# Designing a minibinder against an extradiol dioxygenase from an Acidobacteriota bacterium

Target, extradiol dioxygenase: MINGAHVVLASKNPDADHAFFRDVLKLSSIDLDGSYVIIRLPESEASIHPTDGEVPHHELYFLCDDINAFTADMKGRGVECGEIRDQGWGILVTITLPSGSPLQVYQARYKRPSESD
Starting binder: INRRFLEALLEFAGGNRDLRALFRRYARTGELDFRRFRELLRENRDLREYLVRNEERLFRRLRRAARSSAEFKVVRGLRVVFNNVVEEFEAQ

Computed backbone of the complex, before any changes:
Amino acid sequence: MINGAHVVLASKNPDADHAFFRDVLKLSSIDLDGSYVIIRLPESEASIHPTDGEVPHHELYFLCDDINAFTADMKGRGVECGEIRDQGWGILVTITLPSGSPLQVYQARYKRPSESD
Amino acid sequence: INRRFLEALLEFAGGNRDLRALFRRYARTGELDFRRFRELLRENRDLREYLVRNEERLFRRLRRAARSSAEFKVVRGLRVVFNNVVEEFEAQ
Repeated sequence: MINGAHVVLASKNPDADHAFFRDVLKLSSIDLDGSYVIIRLPESEASIHPTDGEVPHHELYFLCDDINAFTADMKGRGVECGEIRDQGWGILVTITLPSGSPLQVYQARYKRPSESD
Repeated sequence: INRRFLEALLEFAGGNRDLRALFRRYARTGELDFRRFRELLRENRDLREYLVRNEERLFRRLRRAARSSAEFKVVRGLRVVFNNVVEEFEAQ
């Protein structure tokens, strides 16, 4: 039985991105024998989309409760943030991690699976 | 966007000229203005009634016409906005 997912984020600066997840995003972690940091992610969900002419791929989005508050907090910390965009299913911003990697974050406009109990 | 998907969007718009123009702009630019779509739904009772009456057929056609993740994200956006607006009017 599947009981979780493990996401790998390939980074040009793993130490800086680790610190960002710990100190800015406030995500806890464990350290395997002092060599490997494993970050605890919040409750997650997935959707499956058709693709006809694209190479099959995976995308990662983080979710937040309030995109305006999140974006203001990121900007107040000096994090580069793109334009807030309404995609219908959510209100989305892209932030730039310390490594230069983009990270997409959105506030859902739908009732999430975790909310459908 | 592919031709079948645009045809499905235009059927979704029905006779509403502003929504048809919105979908044609999306076809040219690659971006759909969901704030405008939400406004059009709130302002146009005939459009809402048309979409509610034909809901399952119109969304099924959109889902079947979408051939990429990007096109499917548009279908999901349309579904979410439609559901939200309909719920607003049902609560009144």

Every structure and every binding effect described here is a computer prediction; none has been measured.

## F72W

Problem: Residue 72 of the binder, in helix 5, is a phenylalanine. What happens when F72W swaps it for the larger, also aromatic tryptophan?

Solution: No predicted change, so Phe72 stays. Both side chains rest against His49 and Pro50 of the target. The model also drops the salt bridge between binder Arg67 and target Asp52, yet the ranking hardly moves. One aromatic ring probably does much the same job as the other here.

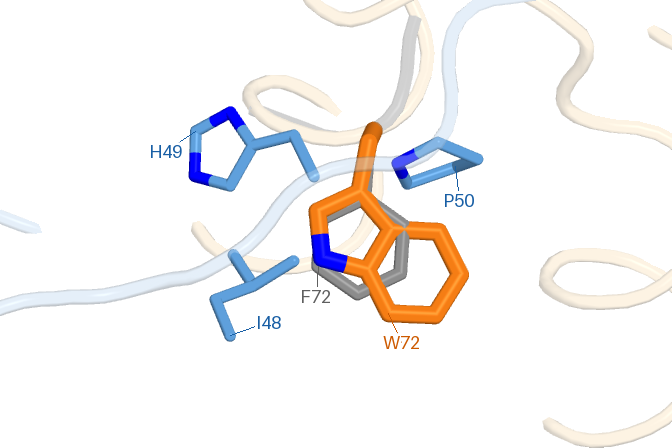
F72W on the binder, with target residues Ile48, His49 and Pro50; the old side chain is gray, the new one orange and the target blue. Each close-up shows one of several predicted models, with close polar atoms joined by dashes; some don't hold up in repeat predictions, and the text doesn't count them.

## R35Y, V80D and N84Y

Problem: Three mutations arrive together: R35Y in helix 3, and V80D and N84Y in helix 5. Can the interface take all three?

Solution: The step brings a predicted loss, and none of the three is kept. In the best design so far, Arg35 lies against target Asp86, Val80 nestles among Gly88, Trp89, Arg109 and Tyr110, and the side chain of Asn84 hydrogen-bonds to the backbone of Arg109. With the mutations in place, the model cannot say with confidence where the new side chains sit. A charged aspartate in place of greasy Val80 is a plausible culprit, but the three changes cannot be separated.

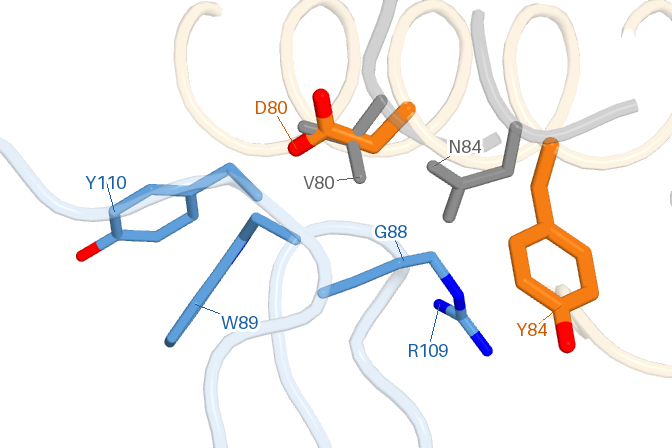
V80D and N84Y on the binder, with target residues Gly88, Trp89, Arg109 and Tyr110.

## K73H

Problem: Lys73, in helix 5, carries a long, positively charged side chain. Can the shorter histidine of K73H replace it?

Solution: This is a predicted loss, and Lys73 is retained. The lysine lies along target His49, forms a salt bridge with Glu59 and hydrogen-bonds to Tyr61. His73 is hardly idle: it touches His49, Tyr61 and Trp89, with hydrogen bonds to Glu59, Tyr61 and Trp89, one of those to Trp89 coming from its own backbone. Nearby, binder Ser69 gains a hydrogen bond to Glu59 but no longer rests on His49. More hydrogen bonds do not mean a better ranking; the likely cost is the lysine's full positive charge opposite Glu59.

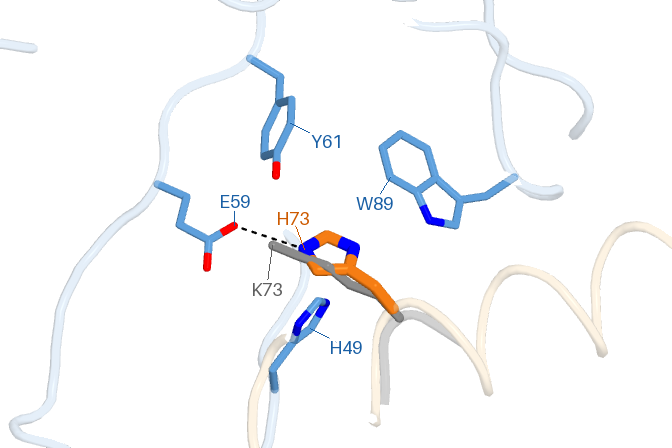
K73H on the binder, with target residues His49, Glu59, Tyr61 and Trp89.

## F34D and S68N

Problem: F34D puts an acid in place of an aromatic ring in helix 3, while S68N enlarges a polar residue in a loop. How does the pair fare?

Solution: Another predicted loss, and both mutations are dropped. Phe34 covers target Gln87 and Gly88, whereas Ser68 makes only slight contact with Pro50, Thr51 and Glu54. Neither replacement is placed confidently by the model. Phe34 has more to lose, but this pair alone cannot show which mutation matters.

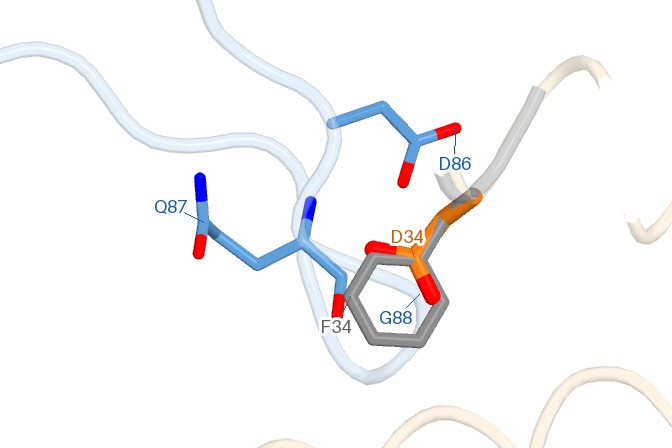
F34D on the binder, with target residues Asp86, Gln87 and Gly88.

## F34D

Problem: Now F34D is made by itself, with Ser68 left alone. What does the acid do unaided?

Solution: It causes a large predicted loss, so Phe34 stays. The aromatic contact with target Gln87 and Gly88 has no confident replacement. Aspartate is small and negatively charged, and target Asp86 is close by, so lost greasy surface and repulsion between like charges may both contribute. The single mutation shows that F34D is harmful in the predictions without any help from S68N.

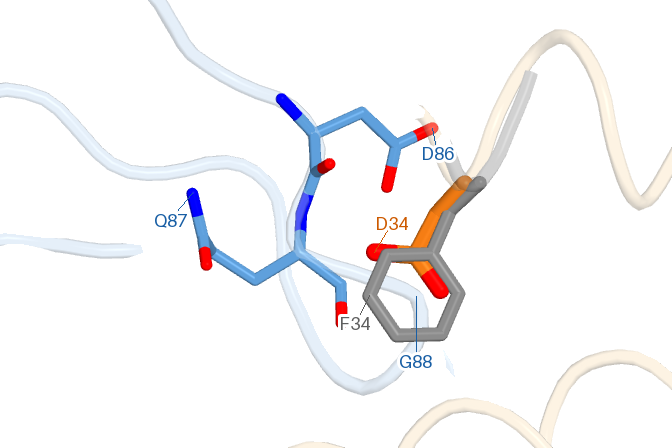
F34D as a single mutation on the binder, with target residues Asp86, Gln87 and Gly88.

## R76F

Problem: Arg76, in helix 5, is long and positively charged. What follows if R76F makes it a flat, greasy aromatic?

Solution: A predicted gain, and Phe76 joins the best design so far. The arginine lies against target Trp89 only; the phenylalanine reaches both Trp89 and Tyr110. An aromatic side chain probably suits this pair of aromatic target residues better than a charged one.

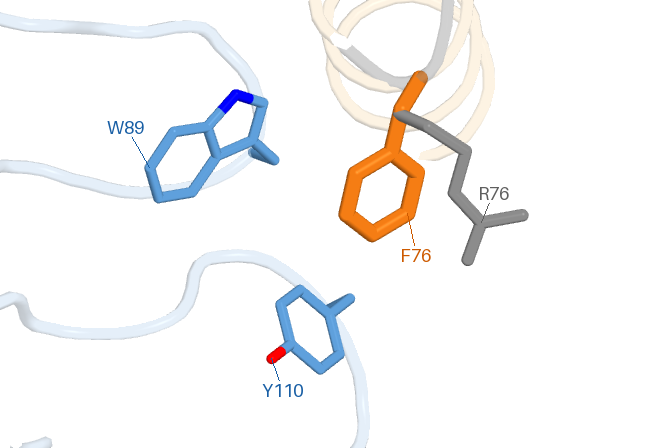
R76F on the binder, with target residues Trp89 and Tyr110.

## V80F

Problem: Val80, in helix 5, is small and greasy. Does V80F, which keeps the greasy character but adds bulk, help or hurt?

Solution: It brings a large predicted loss, and Val80 remains. The valine touches target Gly88, Trp89, Arg109 and Tyr110 all at once, while the model finds no trustworthy placement for Phe80. Since polarity is not the issue here, size probably is: the space around Val80 seems too tight for a ring.

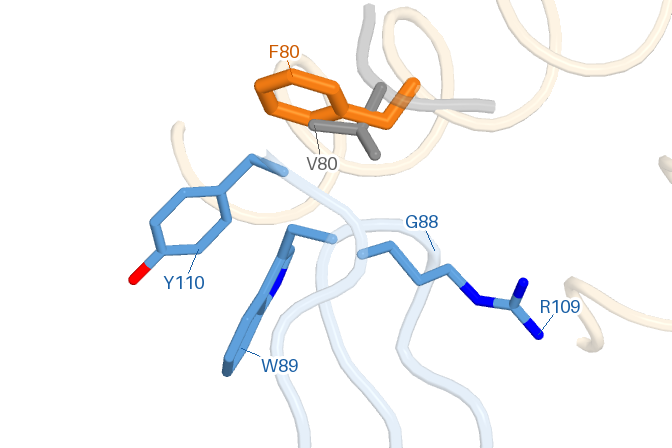
V80F on the binder, with target residues Gly88, Trp89, Arg109 and Tyr110.

## S68T and F72M

Problem: S68T adds a methyl group in the loop, and F72M trades a ring for a flexible, greasy chain in helix 5. What do they do together?

Solution: The two give a predicted gain and are both carried forward. Met72 keeps the contact with target His49 and Pro50 that Phe72 had. Thr68 only grazes Pro50, where Ser68 also grazed Thr51 and Glu54. These contacts do not explain the improvement, and the step does not show which mutation earns it.

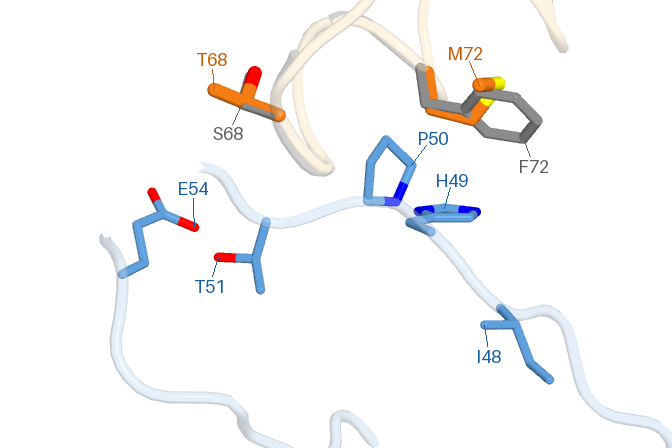
S68T and F72M on the binder, with target residues Ile48, His49, Pro50, Thr51 and Glu54.

## F34N and G77F

Problem: F34N places a polar but uncharged side chain in helix 3, and G77F puts a large ring where helix 5 has none. Does the interface accept them?

Solution: No: the predicted loss is large, and Phe34 and Gly77 are kept. The side chain of Asn34 hydrogen-bonds to the backbone of target Asp86, but the aromatic contact with Gln87 and Gly88 is gone. Phe77 settles on Gly88, and binder Val80 loses its own contact there. Crowding by the new ring and the missing Phe34 could each be to blame; the two are not separated.

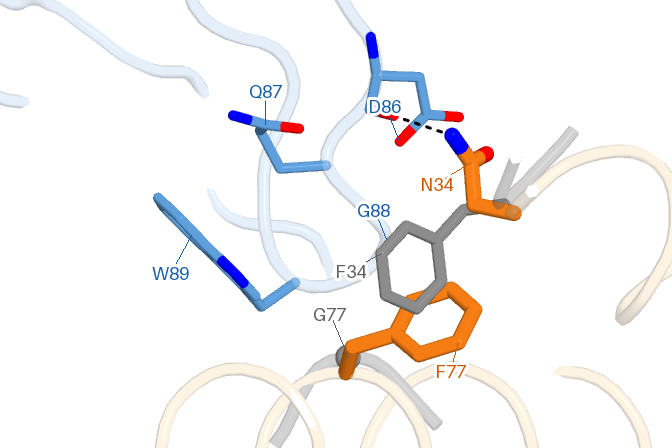
F34N and G77F on the binder, with target residues Asp86, Gln87, Gly88 and Trp89.

## E56R

Problem: E56R reverses a charge in helix 4. Does the target notice?

Solution: There is no predicted change, and Glu56 stays. Neither the glutamate nor the arginine has a lasting contact with the target, which probably explains why even a full reversal of charge counts for so little.

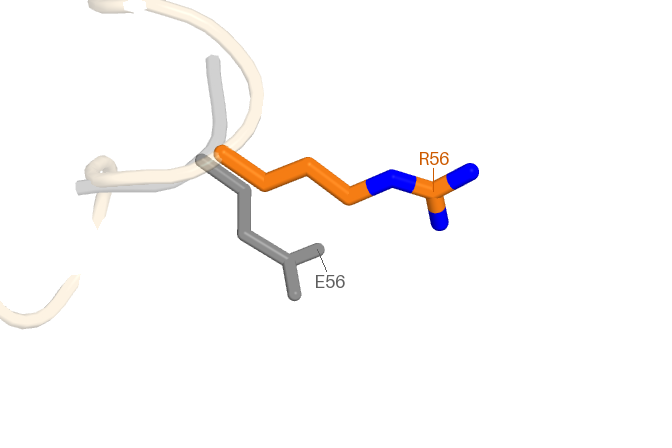
E56R on the binder, with no target residue close enough to be drawn.

## R38F, R67Y and M72L

Problem: Three mutations come as a set: R38F in helix 3, R67Y in the loop and M72L in helix 5. Two remove a positive charge. What is the result?

Solution: A large predicted loss, with all three discarded. Arg38 forms a salt bridge with target Asp86, despite sitting near the like-charged Arg109; Phe38 has no steady contact at all. Tyr67 keeps the backbone-to-backbone hydrogen bond with Asp52, and Leu72 still rests on His49 and Pro50. The lost salt bridge is therefore the clearest suspect, though the set does not prove it.

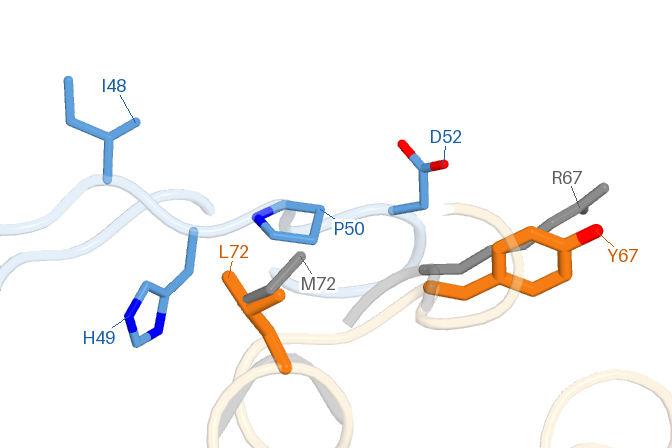
R67Y and M72L on the binder, with target residues Ile48, His49, Pro50 and Asp52.

## I1G, F23V and R35P

Problem: I1G trims the first residue, F23V shrinks a side chain in helix 2, and R35P brings a rigid proline into helix 3. Where does this lead?

Solution: To a predicted gain, and all three enter the best design so far. Residues 1 and 23 have no steady contact with the target before or after. At position 35, the arginine only grazes target Asp86, while the proline sits firmly against it. That is the one visible change at the interface, but it is modest, and the credit cannot be divided among the three.

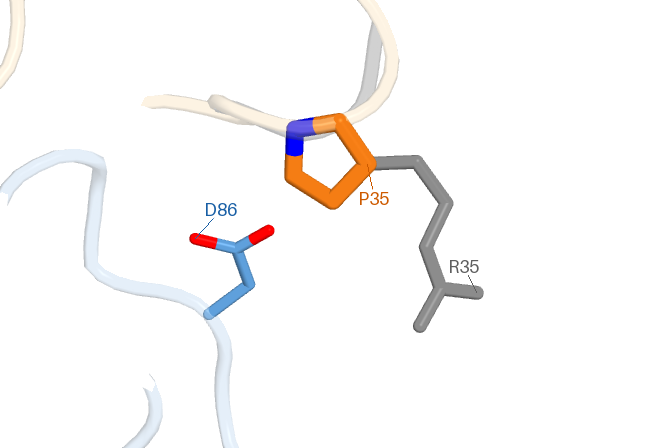
R35P on the binder, with target residue Asp86.

## V80L

Problem: Leucine is only slightly larger than valine and just as greasy. Is V80L a safe exchange in helix 5?

Solution: It is not; the predicted loss is large, and Val80 stays. Leu80 still touches target Trp89 and Tyr110 but gives up Gly88 and Arg109. Binder Asn84 also loses its side-chain hydrogen bond to the backbone of Arg109. As with V80F, extra size is the likely fault.

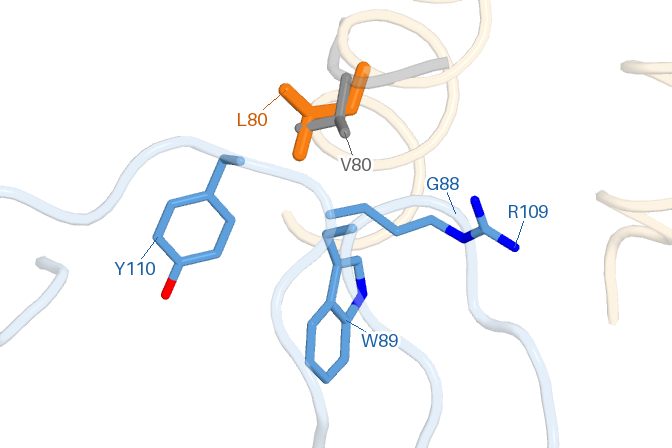
V80L on the binder, with target residues Gly88, Trp89, Arg109 and Tyr110.

## M72N and F76M

Problem: In helix 5, M72N turns a greasy side chain polar, and F76M replaces a ring with a flexible chain. How do they perform as a pair?

Solution: They produce a predicted loss, and Met72 and Phe76 are kept. Asn72 still rests on target His49 and Pro50 and adds a hydrogen bond to the backbone of Pro50; Met76 keeps Trp89 and Tyr110. The neighbors shift more. Binder Ser69 loses its contacts with His49 and Pro50, while Arg67 gains hydrogen bonds with Thr51, Asp52 and Gly53. The new bonds apparently do not make up for the disturbance, and neither mutation can be singled out.

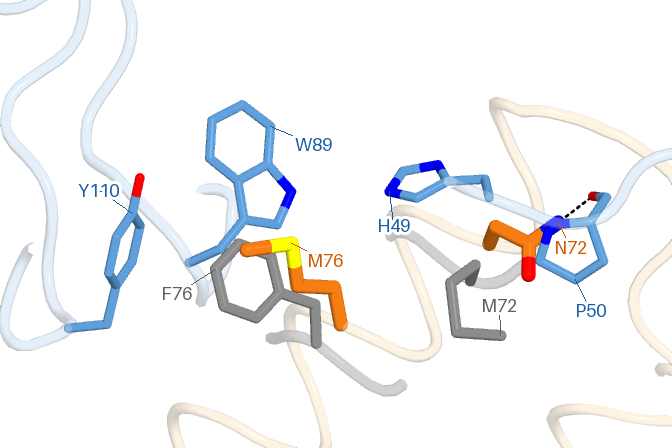
M72N and F76M on the binder, with target residues His49, Pro50, Trp89 and Tyr110.

## P35R, R67V and V80D

Problem: P35R restores the starting arginine in helix 3, R67V removes a charge from the loop, and V80D puts an acid in helix 5. What does the trio do?

Solution: It causes a large predicted loss, and none of it is carried forward. Pro35 rests on target Asp86, Arg67 meets Asp52 partly through a backbone-to-backbone hydrogen bond, and Val80 keeps its four-residue contact; none of the replacements is confidently placed. V80D, now in a second losing group, is a reasonable suspect because a charge fits poorly in a greasy contact, but it is never tested alone.

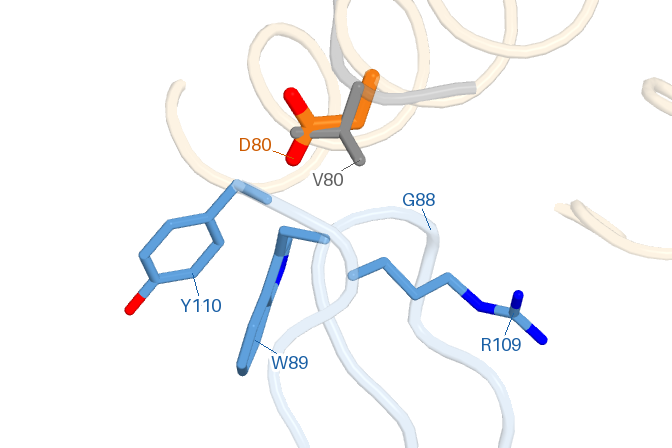
V80D on the binder, with target residues Gly88, Trp89, Arg109 and Tyr110.

## T68S

Problem: T68S returns the loop residue to the starting serine. Does the methyl group matter?

Solution: No predicted change, so Thr68 stays. Either side chain only brushes target Pro50. This hints that Met72 matters more than Thr68 in the gain they bring together, although F72M is never tried by itself.

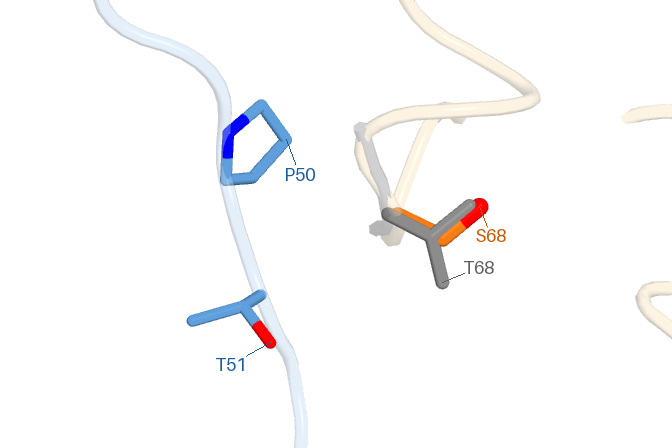
T68S on the binder, with target residues Pro50 and Thr51.

## The final design

The overall best is the design carrying I1G, F23V, R35P, S68T, F72M and R76F, a large predicted gain over the start.

Final binder: GNRRFLEALLEFAGGNRDLRALVRRYARTGELDFPRFRELLRENRDLREYLVRNEERLFRRLRRAARTSAEMKVVFGLRVVFNNVVEEFEAQ

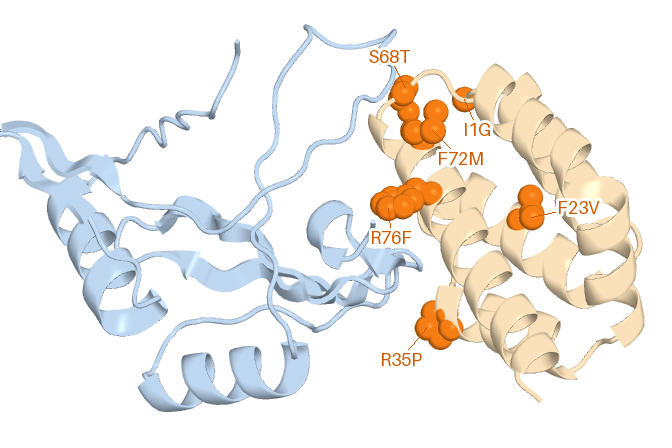
The whole final complex, with the target pale blue, the binder pale orange and the side chains that differ from the start as orange spheres.

## What this target wants from a binder

The predictions favor a greasy center flanked by well-placed charges. Val80 is the most demanding position: phenylalanine and leucine each fail alone, and aspartate appears only in losing groups, so it should stay small and greasy. Phe34 should stay aromatic over target Gln87 and Gly88; aspartate fails alone, and asparagine fails alongside G77F. At position 76, phenylalanine beats arginine against Trp89 and Tyr110, while methionine remains unsettled.

Position 72 favors a greasy side chain on His49 and Pro50, with methionine the likely choice. Lys73 should keep its charge for Glu59, and Arg38 probably should for Asp86. Proline at 35 looks useful but is unproven alone. Position 68 accepts serine or threonine equally, and position 56 offers little to gain.

What to avoid is bulk at position 80, an acid at position 34, and trading a well-fitted contact for extra hydrogen bonds.